The binder covered a surface of the Burkholderia 2-aminoadipate transaminase where helices, short strands and loops bring hydrophobic side chains together with several arginines. The structures and binding effects described here came from computation rather than experiment.

Target sequence (possibly a single domain): MFEDNLARMTRTIEACFPPGTKVSRPAGGFVLWLELPKRFDSRALFDAALEQGICFAPGDIFSASRRFRHCLRLSAGHVWNEHIEDGVRCLGRLAQAQLAR

Starting binder: MEEIEKIKKELKRLEKILEEAIKKAEKILDSDHLQILKDEDDKKARKKIKELKRYLKLIDKVSEKMEKLERRLEKLEKKKRKRR

Here is the predicted structure of the unmutated complex.
Amino acid sequence: MFEDNLARMTRTIEACFPPGTKVSRPAGGFVLWLELPKRFDSRALFDAALEQGICFAPGDIFSASRRFRHCLRLSAGHVWNEHIEDGVRCLGRLAQAQLAR
Amino acid sequence: MEEIEKIKKELKRLEKILEEAIKKAEKILDSDHLQILKDEDDKKARKKIKELKRYLKLIDKVSEKMEKLERRLEKLEKKKRKRR
Repeated sequence: MFEDNLARMTRTIEACFPPGTKVSRPAGGFVLWLELPKRFDSRALFDAALEQGICFAPGDIFSASRRFRHCLRLSAGHVWNEHIEDGVRCLGRLAQAQLAR
Repeated sequence: MEEIEKIKKELKRLEKILEEAIKKAEKILDSDHLQILKDEDDKKARKKIKELKRYLKLIDKVSEKMEKLERRLEKLEKKKRKRR
């Protein structure tokens, strides 16, 4: 079940997030770390996603130097369902819209 | 107390505040918040999001203050090495 969730989330990210997005799994965690192109702003995505009822961890909070502003963390520990998949697809579309600007 | 030592002490104090604010924001984010928020939980969700935004603002303020102090510390340390 957990491995299936990671695989499903990864496939959805790869299908919906901007080209050049790197996906990794930090050791020992139930999370996926996404690194988008350097110009990406995870705080702008955070605000846009909240308007759609979606919440994620923006990467800039994980360093005092704010060096991870182009990154974000998604939890993979939840039961995979239609709403989670739709949320990830929505994040991907919003991220692509930001980078197209 | 020398200005360098005062700045280092303030940076340690701010780092502790930053770590606590990050922990509190992370705790809110690690609850079931990857899910699409629904109308039936709207009041609870709004309260949590308001609290989260307060911690994000605190993180921003503390980070900015630390960045300014770090730049000043770097200048002071560089100046002392060259002049000594």

The binder was an 84-residue miniprotein whose first and second helices, and the loop joining them, all met this surface. Each trial mutated the binder and was compared with the parent sequence, the best design up to that point. Contact partners named below belong to the target.

Trial 1 introduced p.Ile36Glu/p.Lys38Ile/p.Leu56Tyr. In the loop, Ile36 had touched Gly87 and Lys38 had touched His83, while Leu56, in the second helix, lay against Arg43 and Phe46. Predicted affinity was about the same, and the parent stayed. In a shifted pose, Glu36 only grazed Val79, Ile38 met Leu50 and Cys55, and Tyr56 added Pro58 and Ile61. Gains and losses may have cancelled.

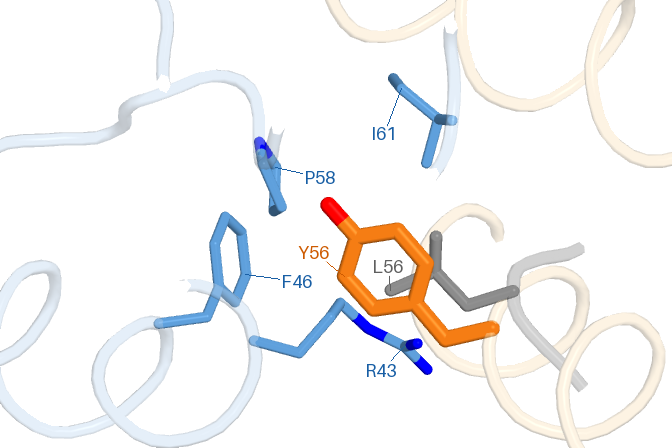
The p.Leu56Tyr site with target Arg43, Phe46, Pro58 and Ile61; close-ups show old side chains in gray, new ones in orange and target residues in blue. These views use one predicted model apiece and draw its polar contacts as dashes; some don't hold up in repeat predictions, and the text doesn't count them.

Trial 2 combined p.Leu18Phe/p.Gln35Lys/p.Ile59Leu. Leu18, in the first helix, had contacted Ala64, loop residue Gln35 had brushed Gly53 and His78, and Ile59, in the second helix, had rested on Ile61. Predicted affinity rose, making this the parent sequence. The pose shifted, with Phe18 spanning Ile61, Ser63 and Ala64, Lys35 remaining peripheral, and Leu59 adding a backbone hydrogen bond to Arg66. The broad ring plausibly helped, although no mutation was isolated.

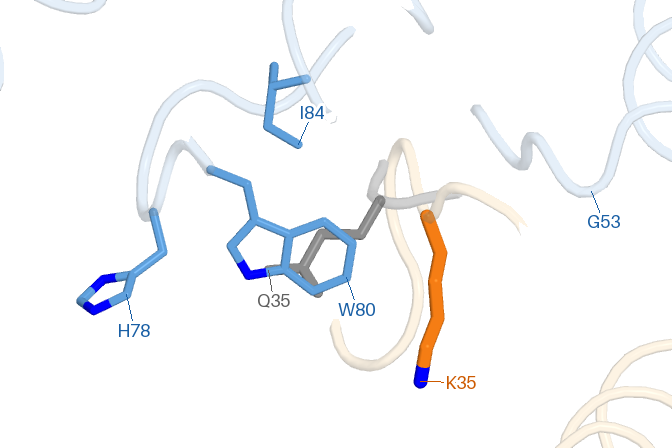
The p.Gln35Lys site with target Gly53, His78, Trp80 and Ile84.

In trial 3, p.Asp60Thr/p.Ser63Thr altered the second helix. Binder Asp60 had formed salt bridges with Arg43 and Arg66, despite lying near the target's own Asp60, and binder Ser63 had hydrogen-bonded to Arg66 and the Ala64 backbone. The variant had lower predicted affinity and was dropped. It could not be placed reliably on the target, perhaps because threonine lacks the charge to pair with arginine.

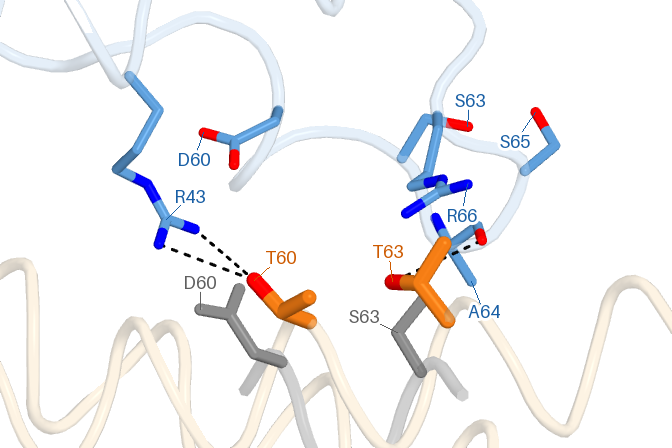
The p.Asp60Thr/p.Ser63Thr sites with target Arg43, Asp60, Ala64 and Arg66.

Trial 4 made p.Leu29Gln, in the first helix, where leucine had rested against Ala57. Predicted affinity fell sharply, and the mutation was discarded. No dependable binding geometry emerged, suggesting that a polar amide was poorly suited to this nonpolar spot.

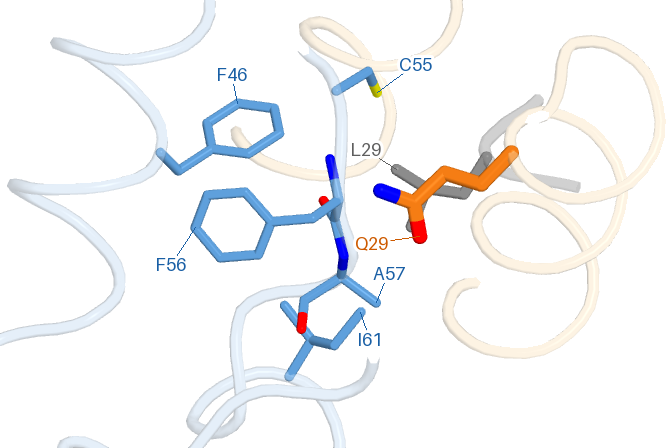
The p.Leu29Gln site with target Phe46, Phe56, Ala57 and Ile61.

Trial 5 tested p.His33Leu. This loop histidine had contacted Phe56, Leu74 and Ser75, hydrogen-bonding to the Ser75 backbone. With little change in predicted affinity, the parent was retained. Leu33 made no lasting contact, so the histidine's interactions appeared dispensable.

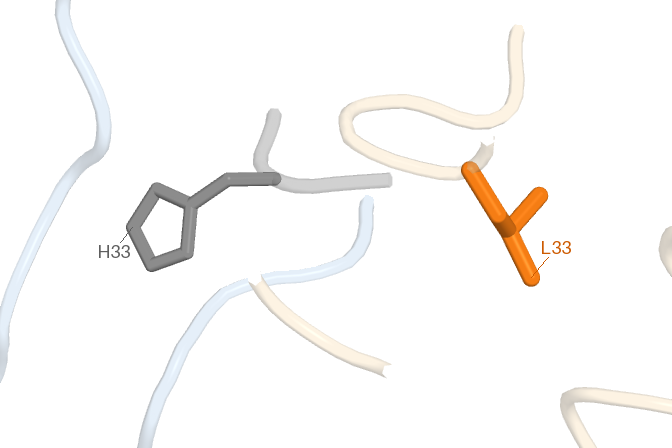
The p.His33Leu site, with the old binder superposed on the new pose and no target residue near enough to draw.

In trial 6, p.Ile22Ser replaced a first-helix residue that had scarcely reached Ile61. Predicted affinity was higher, and the mutation was carried forward. Ser22 hydrogen-bonded to the Ile61 backbone, while binder His33 lost contacts. A small hydroxyl probably satisfied a backbone group that isoleucine could not.

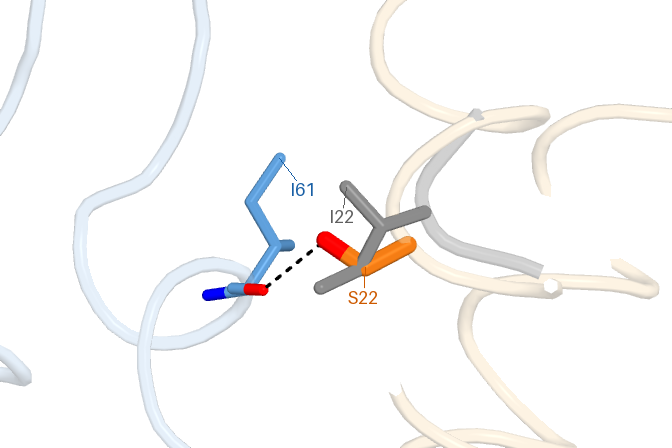
The p.Ile22Ser site with target Ile61.

Trial 7 placed p.Leu56Asp where leucine had lain against Arg43 and Phe46. A large drop in predicted affinity followed, leaving the parent in place. Asp56 formed a salt bridge with Arg43 and still touched Phe46, but sat near Asp47. Repulsion and the cost of burying a carboxylate likely outweighed the new ion pair.

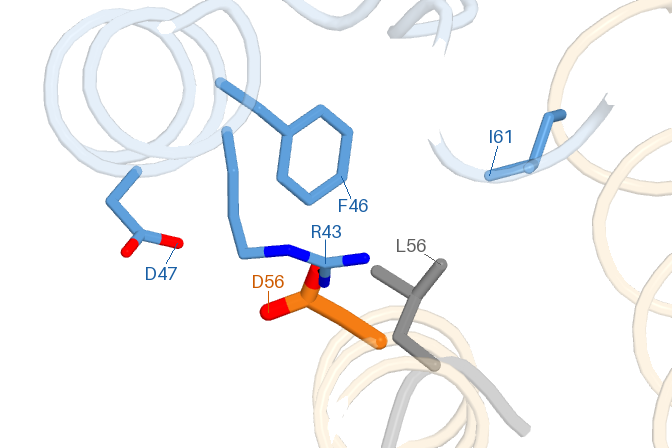
The p.Leu56Asp site with target Arg43, Phe46, Asp47 and Ile61.

Trial 8 examined p.Leu37Phe, at a loop position touching Gly53. Predicted affinity held roughly steady, and the mutation was not kept. Phe37 added contact with Leu50 and a backbone hydrogen bond with Gly53, without apparent benefit.

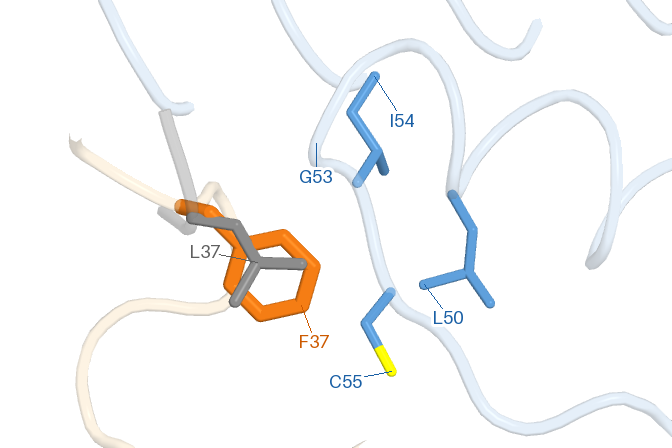
The p.Leu37Phe site with target Leu50, Gly53, Ile54 and Cys55.

In trial 9, p.Phe18Met removed the ring spanning Ile61, Ser63 and Ala64. Predicted affinity was lower, so phenylalanine stayed. Met18 contacted Arg66 instead, suggesting that a flexible chain covered this patch less well than a flat ring.

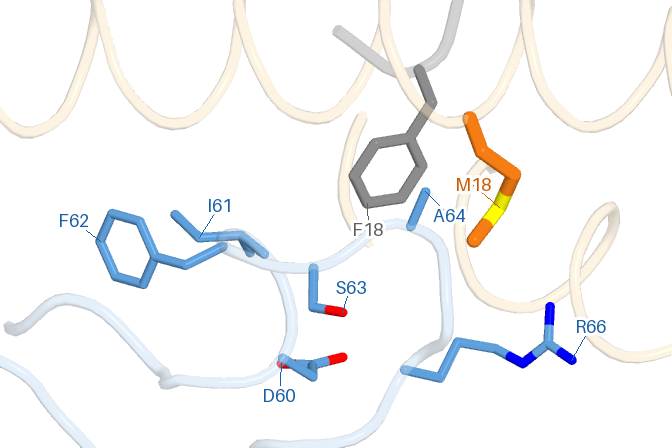
The p.Phe18Met site with target Ile61, Ser63, Ala64 and Arg66.

Trial 10 paired p.Phe18Tyr/p.Leu37Lys, changing the same ring and the leucine beside Gly53. Predicted affinity was comparable to that of the parent, which was kept. Tyr18 touched Ala64 and Arg66 and hydrogen-bonded to the backbone of target Asp60, whereas Lys37 found no stable partner. This was consistent with an aromatic preference at 18 and tolerance at 37.

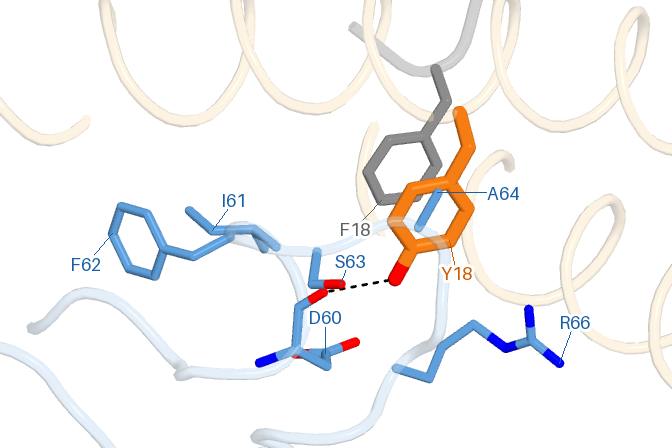
The p.Phe18Tyr site with target Asp60, Ala64 and Arg66.

Trial 11 introduced p.Ile36Phe/p.Glu64Asp. Ile36 had by now only skimmed Gly53, and Glu64, in the second helix, had hardly reached Arg66. The pair raised predicted affinity and entered the parent sequence. Phe36 settled among Met9, Ile54, Leu74, Ile84, Gly87 and Val88, with a backbone hydrogen bond to Cys55, and Asp64 formed a salt bridge with Arg66. Filling a hydrophobic pocket and pairing the charge could each have contributed.

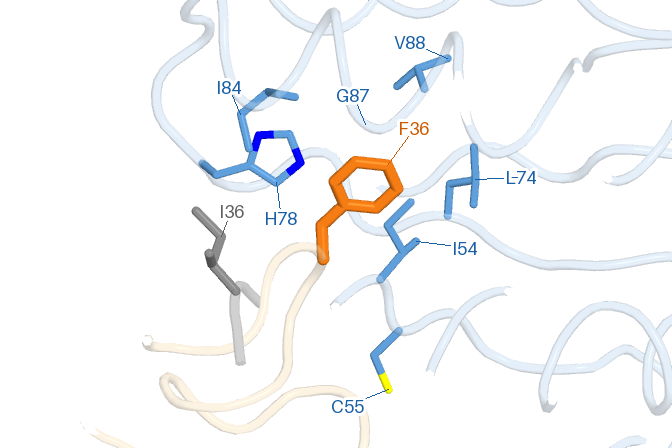
The p.Ile36Phe site with target Ile54, Leu74, Ile84 and Val88, the old binder superposed on the new pose.

Trial 12 made p.Lys38Val/p.Ser63Thr. Lys38 had lain on Gly53, joined to it by a backbone hydrogen bond, and binder Ser63 had touched Ala64 and hydrogen-bonded to its backbone. Higher predicted affinity made this the new parent. Val38 kept its predecessor's contacts and added Cys55, while Thr63 lay against Arg66, which exchanged binder Asp60 for Glu67 as a salt-bridge partner. Valine may have suited the nonpolar strip. Threonine's acceptability here also pointed to p.Asp60Thr as the likelier liability in trial 3.

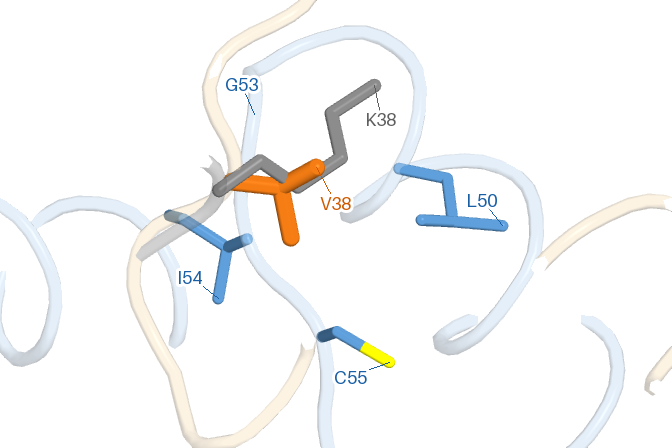
The p.Lys38Val site with target Leu50, Gly53, Ile54 and Cys55.

In trial 13, p.Lys35Ala/p.Phe36Gly/p.Leu37Phe altered the loop, where Lys35 had been peripheral, Phe36 had filled the pocket and Leu37 had come to rest on His83 and Ile84. Predicted affinity declined, and the variant was set aside. Ala35 remained marginal and Phe37 added Gly53, but Gly36 lost the pocket contacts and the Cys55 hydrogen bond. The emptied pocket was the most plausible cause.

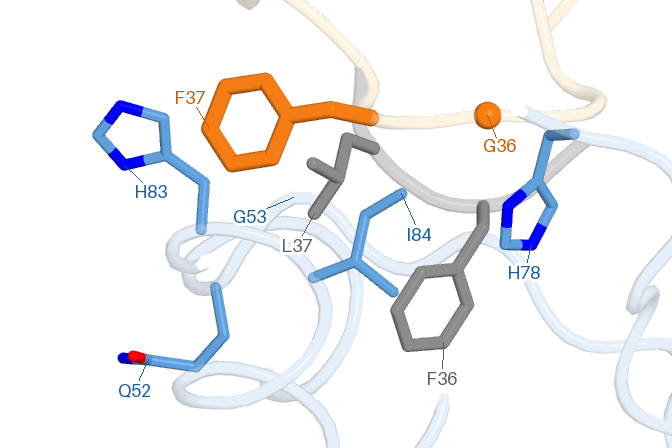
The p.Phe36Gly/p.Leu37Phe sites with target Gly53, His78, His83 and Ile84, the old binder superposed on the new pose.

Trial 14 applied p.Phe18Glu/p.Glu26Ala/p.Leu29Ala to the first helix. Phe18 had covered Ile61, Ser63 and Ala64, Glu26 had touched Phe62 and paired with Arg73, and Leu29 had contacted Ala57. The result was lower predicted affinity, and the parent stood. Glu18 kept Ala64 and paired with Arg66, Ala26 kept only Phe62, and Ala29 barely reached the surface. The new salt bridge apparently could not offset the lost packing and Arg73 pairing.

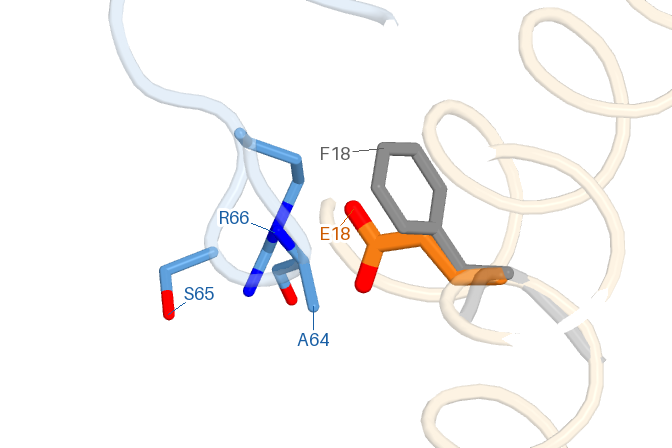
The p.Phe18Glu site with target Ala64, Ser65 and Arg66, the old binder superposed on the new pose.

Trial 15 combined p.Leu37Phe/p.Glu74Arg. Leu37 had touched His83 and Ile84, while Glu74 had no persistent partner. Predicted affinity was essentially unchanged, and neither mutation was adopted. Phe37 extended to Ile54 and Gly87, and Arg74 stayed unengaged, suggesting that neither site limited binding.

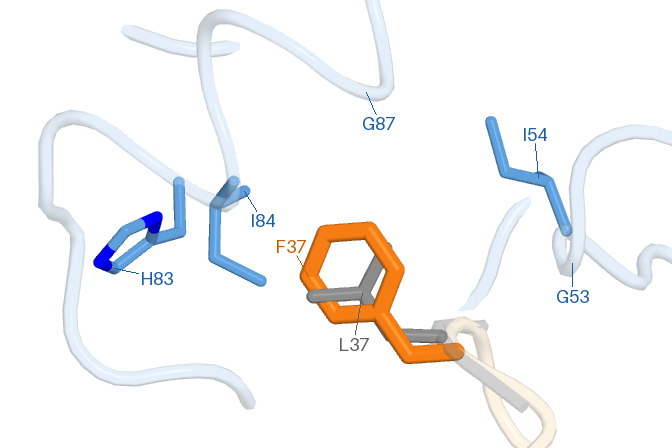
The p.Leu37Phe site with target Ile54, His83, Ile84 and Gly87.

Trial 16 tested p.Leu37Tyr/p.Leu52Val/p.Leu56Pro. Leu37 had lain on His83 and Ile84, both second-helix leucines had touched Phe46, and Leu56 had also contacted Arg43, including through a backbone hydrogen bond. Predicted affinity was far lower, and the variant was rejected. Tyr37 hydrogen-bonded to the His83 and Gly87 backbones, but Val52 scarcely reached Phe46, and Pro56 lost both Phe46 and the hydrogen bond. Uncovering Phe46 probably hurt, and proline may also have strained the helix.

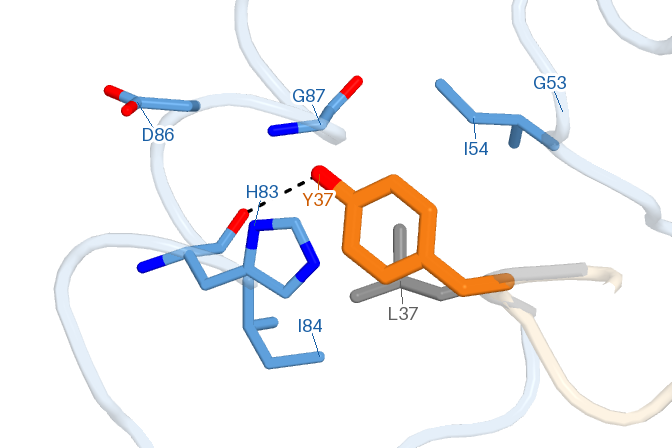
The p.Leu37Tyr site with target Ile54, His83, Ile84 and Gly87.

In trial 17, p.Phe18Leu/p.Phe36Tyr/p.Leu52Glu changed the ring over Ile61, Ser63 and Ala64, the ring in the pocket and a leucine on Phe46. Predicted affinity went down, so the parent remained. Leu18 touched Ala64 and Arg66, Tyr36 hydrogen-bonded to the Ile84 and Val88 backbones but lost Leu74, and Glu52 only brushed Phe46 and Ile61. Binder Asp64 and Glu67 also lost their salt bridges to Arg66. Poorer hydrophobic coverage was a reasonable explanation, though no single mutation could be blamed.

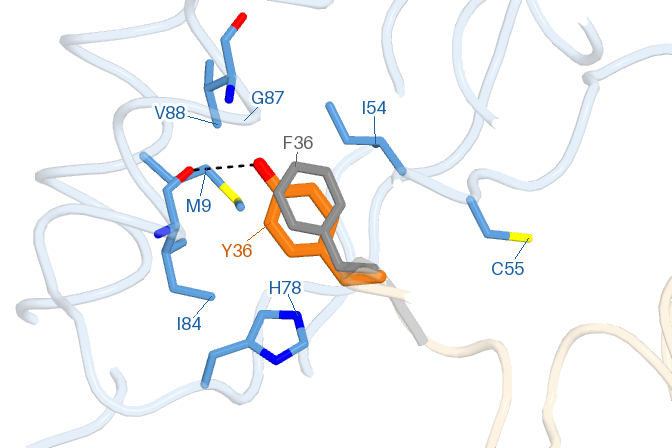
The p.Phe36Tyr site with target Met9, Ile54, Ile84 and Val88.

Trial 18 made p.Leu37Phe alone, replacing the leucine on His83 and Ile84. No appreciable change in predicted affinity resulted, and leucine was retained. Phe37 again added Ile54 and Gly87, so extra contact here seemed to count for little.

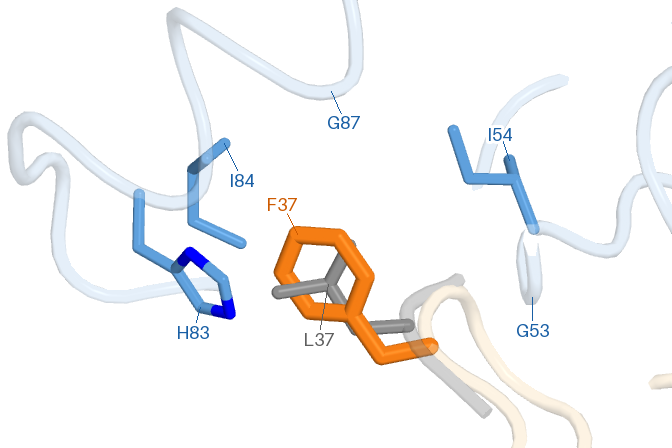
The p.Leu37Phe site with target Gly53, Ile54, His83, Ile84 and Gly87.

Trial 19 introduced p.Phe36Trp/p.Glu67Arg, at the pocket residue and a second-helix glutamate paired with Arg66. Predicted affinity decreased, and the parent was kept. Trp36 reached Met9 and Leu91 but lost His78 and Ile84, while Arg67 put a positive charge beside Arg66. Repulsion, a poorer pocket fit or both may have been responsible.

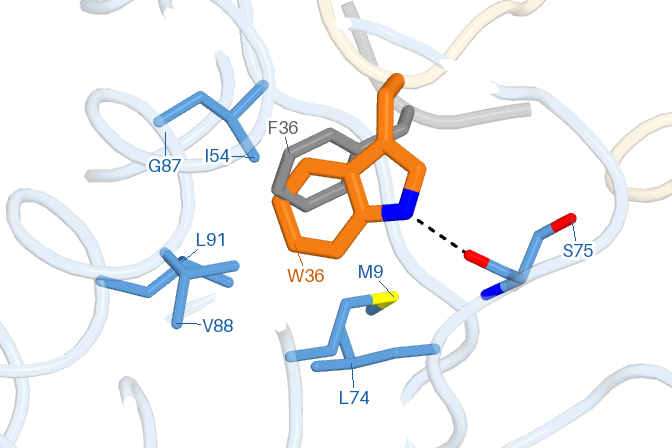
The p.Phe36Trp site with target Met9, Ile54, Leu74, Val88 and Leu91.

The best design was therefore that of trial 12, carrying p.Leu18Phe/p.Ile22Ser/p.Gln35Lys/p.Ile36Phe/p.Lys38Val/p.Ile59Leu/p.Ser63Thr/p.Glu64Asp. Its interface was modelled with confidence, and its predicted affinity was far higher than that of the starting binder.

Final binder: MEEIEKIKKELKRLEKIFEEASKKAEKILDSDHLKFLVDEDDKKARKKIKELKRYLKLLDKVTDKMEKLERRLEKLEKKKRKRR

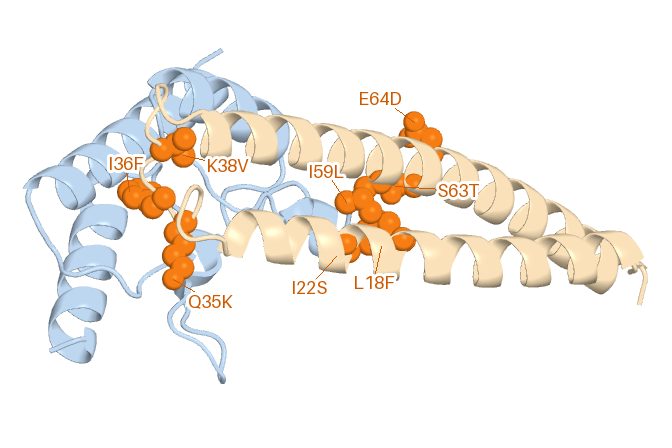
The final complex, with the target in pale blue, the binder in pale orange and side chains differing from the start as orange spheres.

Overall, the predictions favored hydrophobic anchors flanked by acidic residues. On the first helix, they preferred an aromatic ring at 18 near target Ala64, serine at 22 for the target Ile61 backbone, and leucine at 29 against target Ala57. In the loop, the best design placed Phe36 in the pocket lined by target Ile54, Leu74, Ile84 and Val88, and Val38 against target Gly53 and Cys55. On the second helix, Leu52 and Leu56 covered target Phe46. Binder Glu26 and Asp30 paired with target Arg73, binder Asp60 with target Arg43, and binder Asp64 and Glu67 with target Arg66. Binder positions 33, 37 and 74 appeared tolerant.

The clearest changes to avoid were glutamine at 29, aspartate at 56 and methionine at 18. Combined mutations also argued, less directly, against proline at 56, a shorter or charged residue at 52, replacing Phe36, neutralizing binder Asp60, and placing positive charge near target Arg66. New salt bridges did not rescue predicted affinity when they came at the expense of a hydrophobic anchor.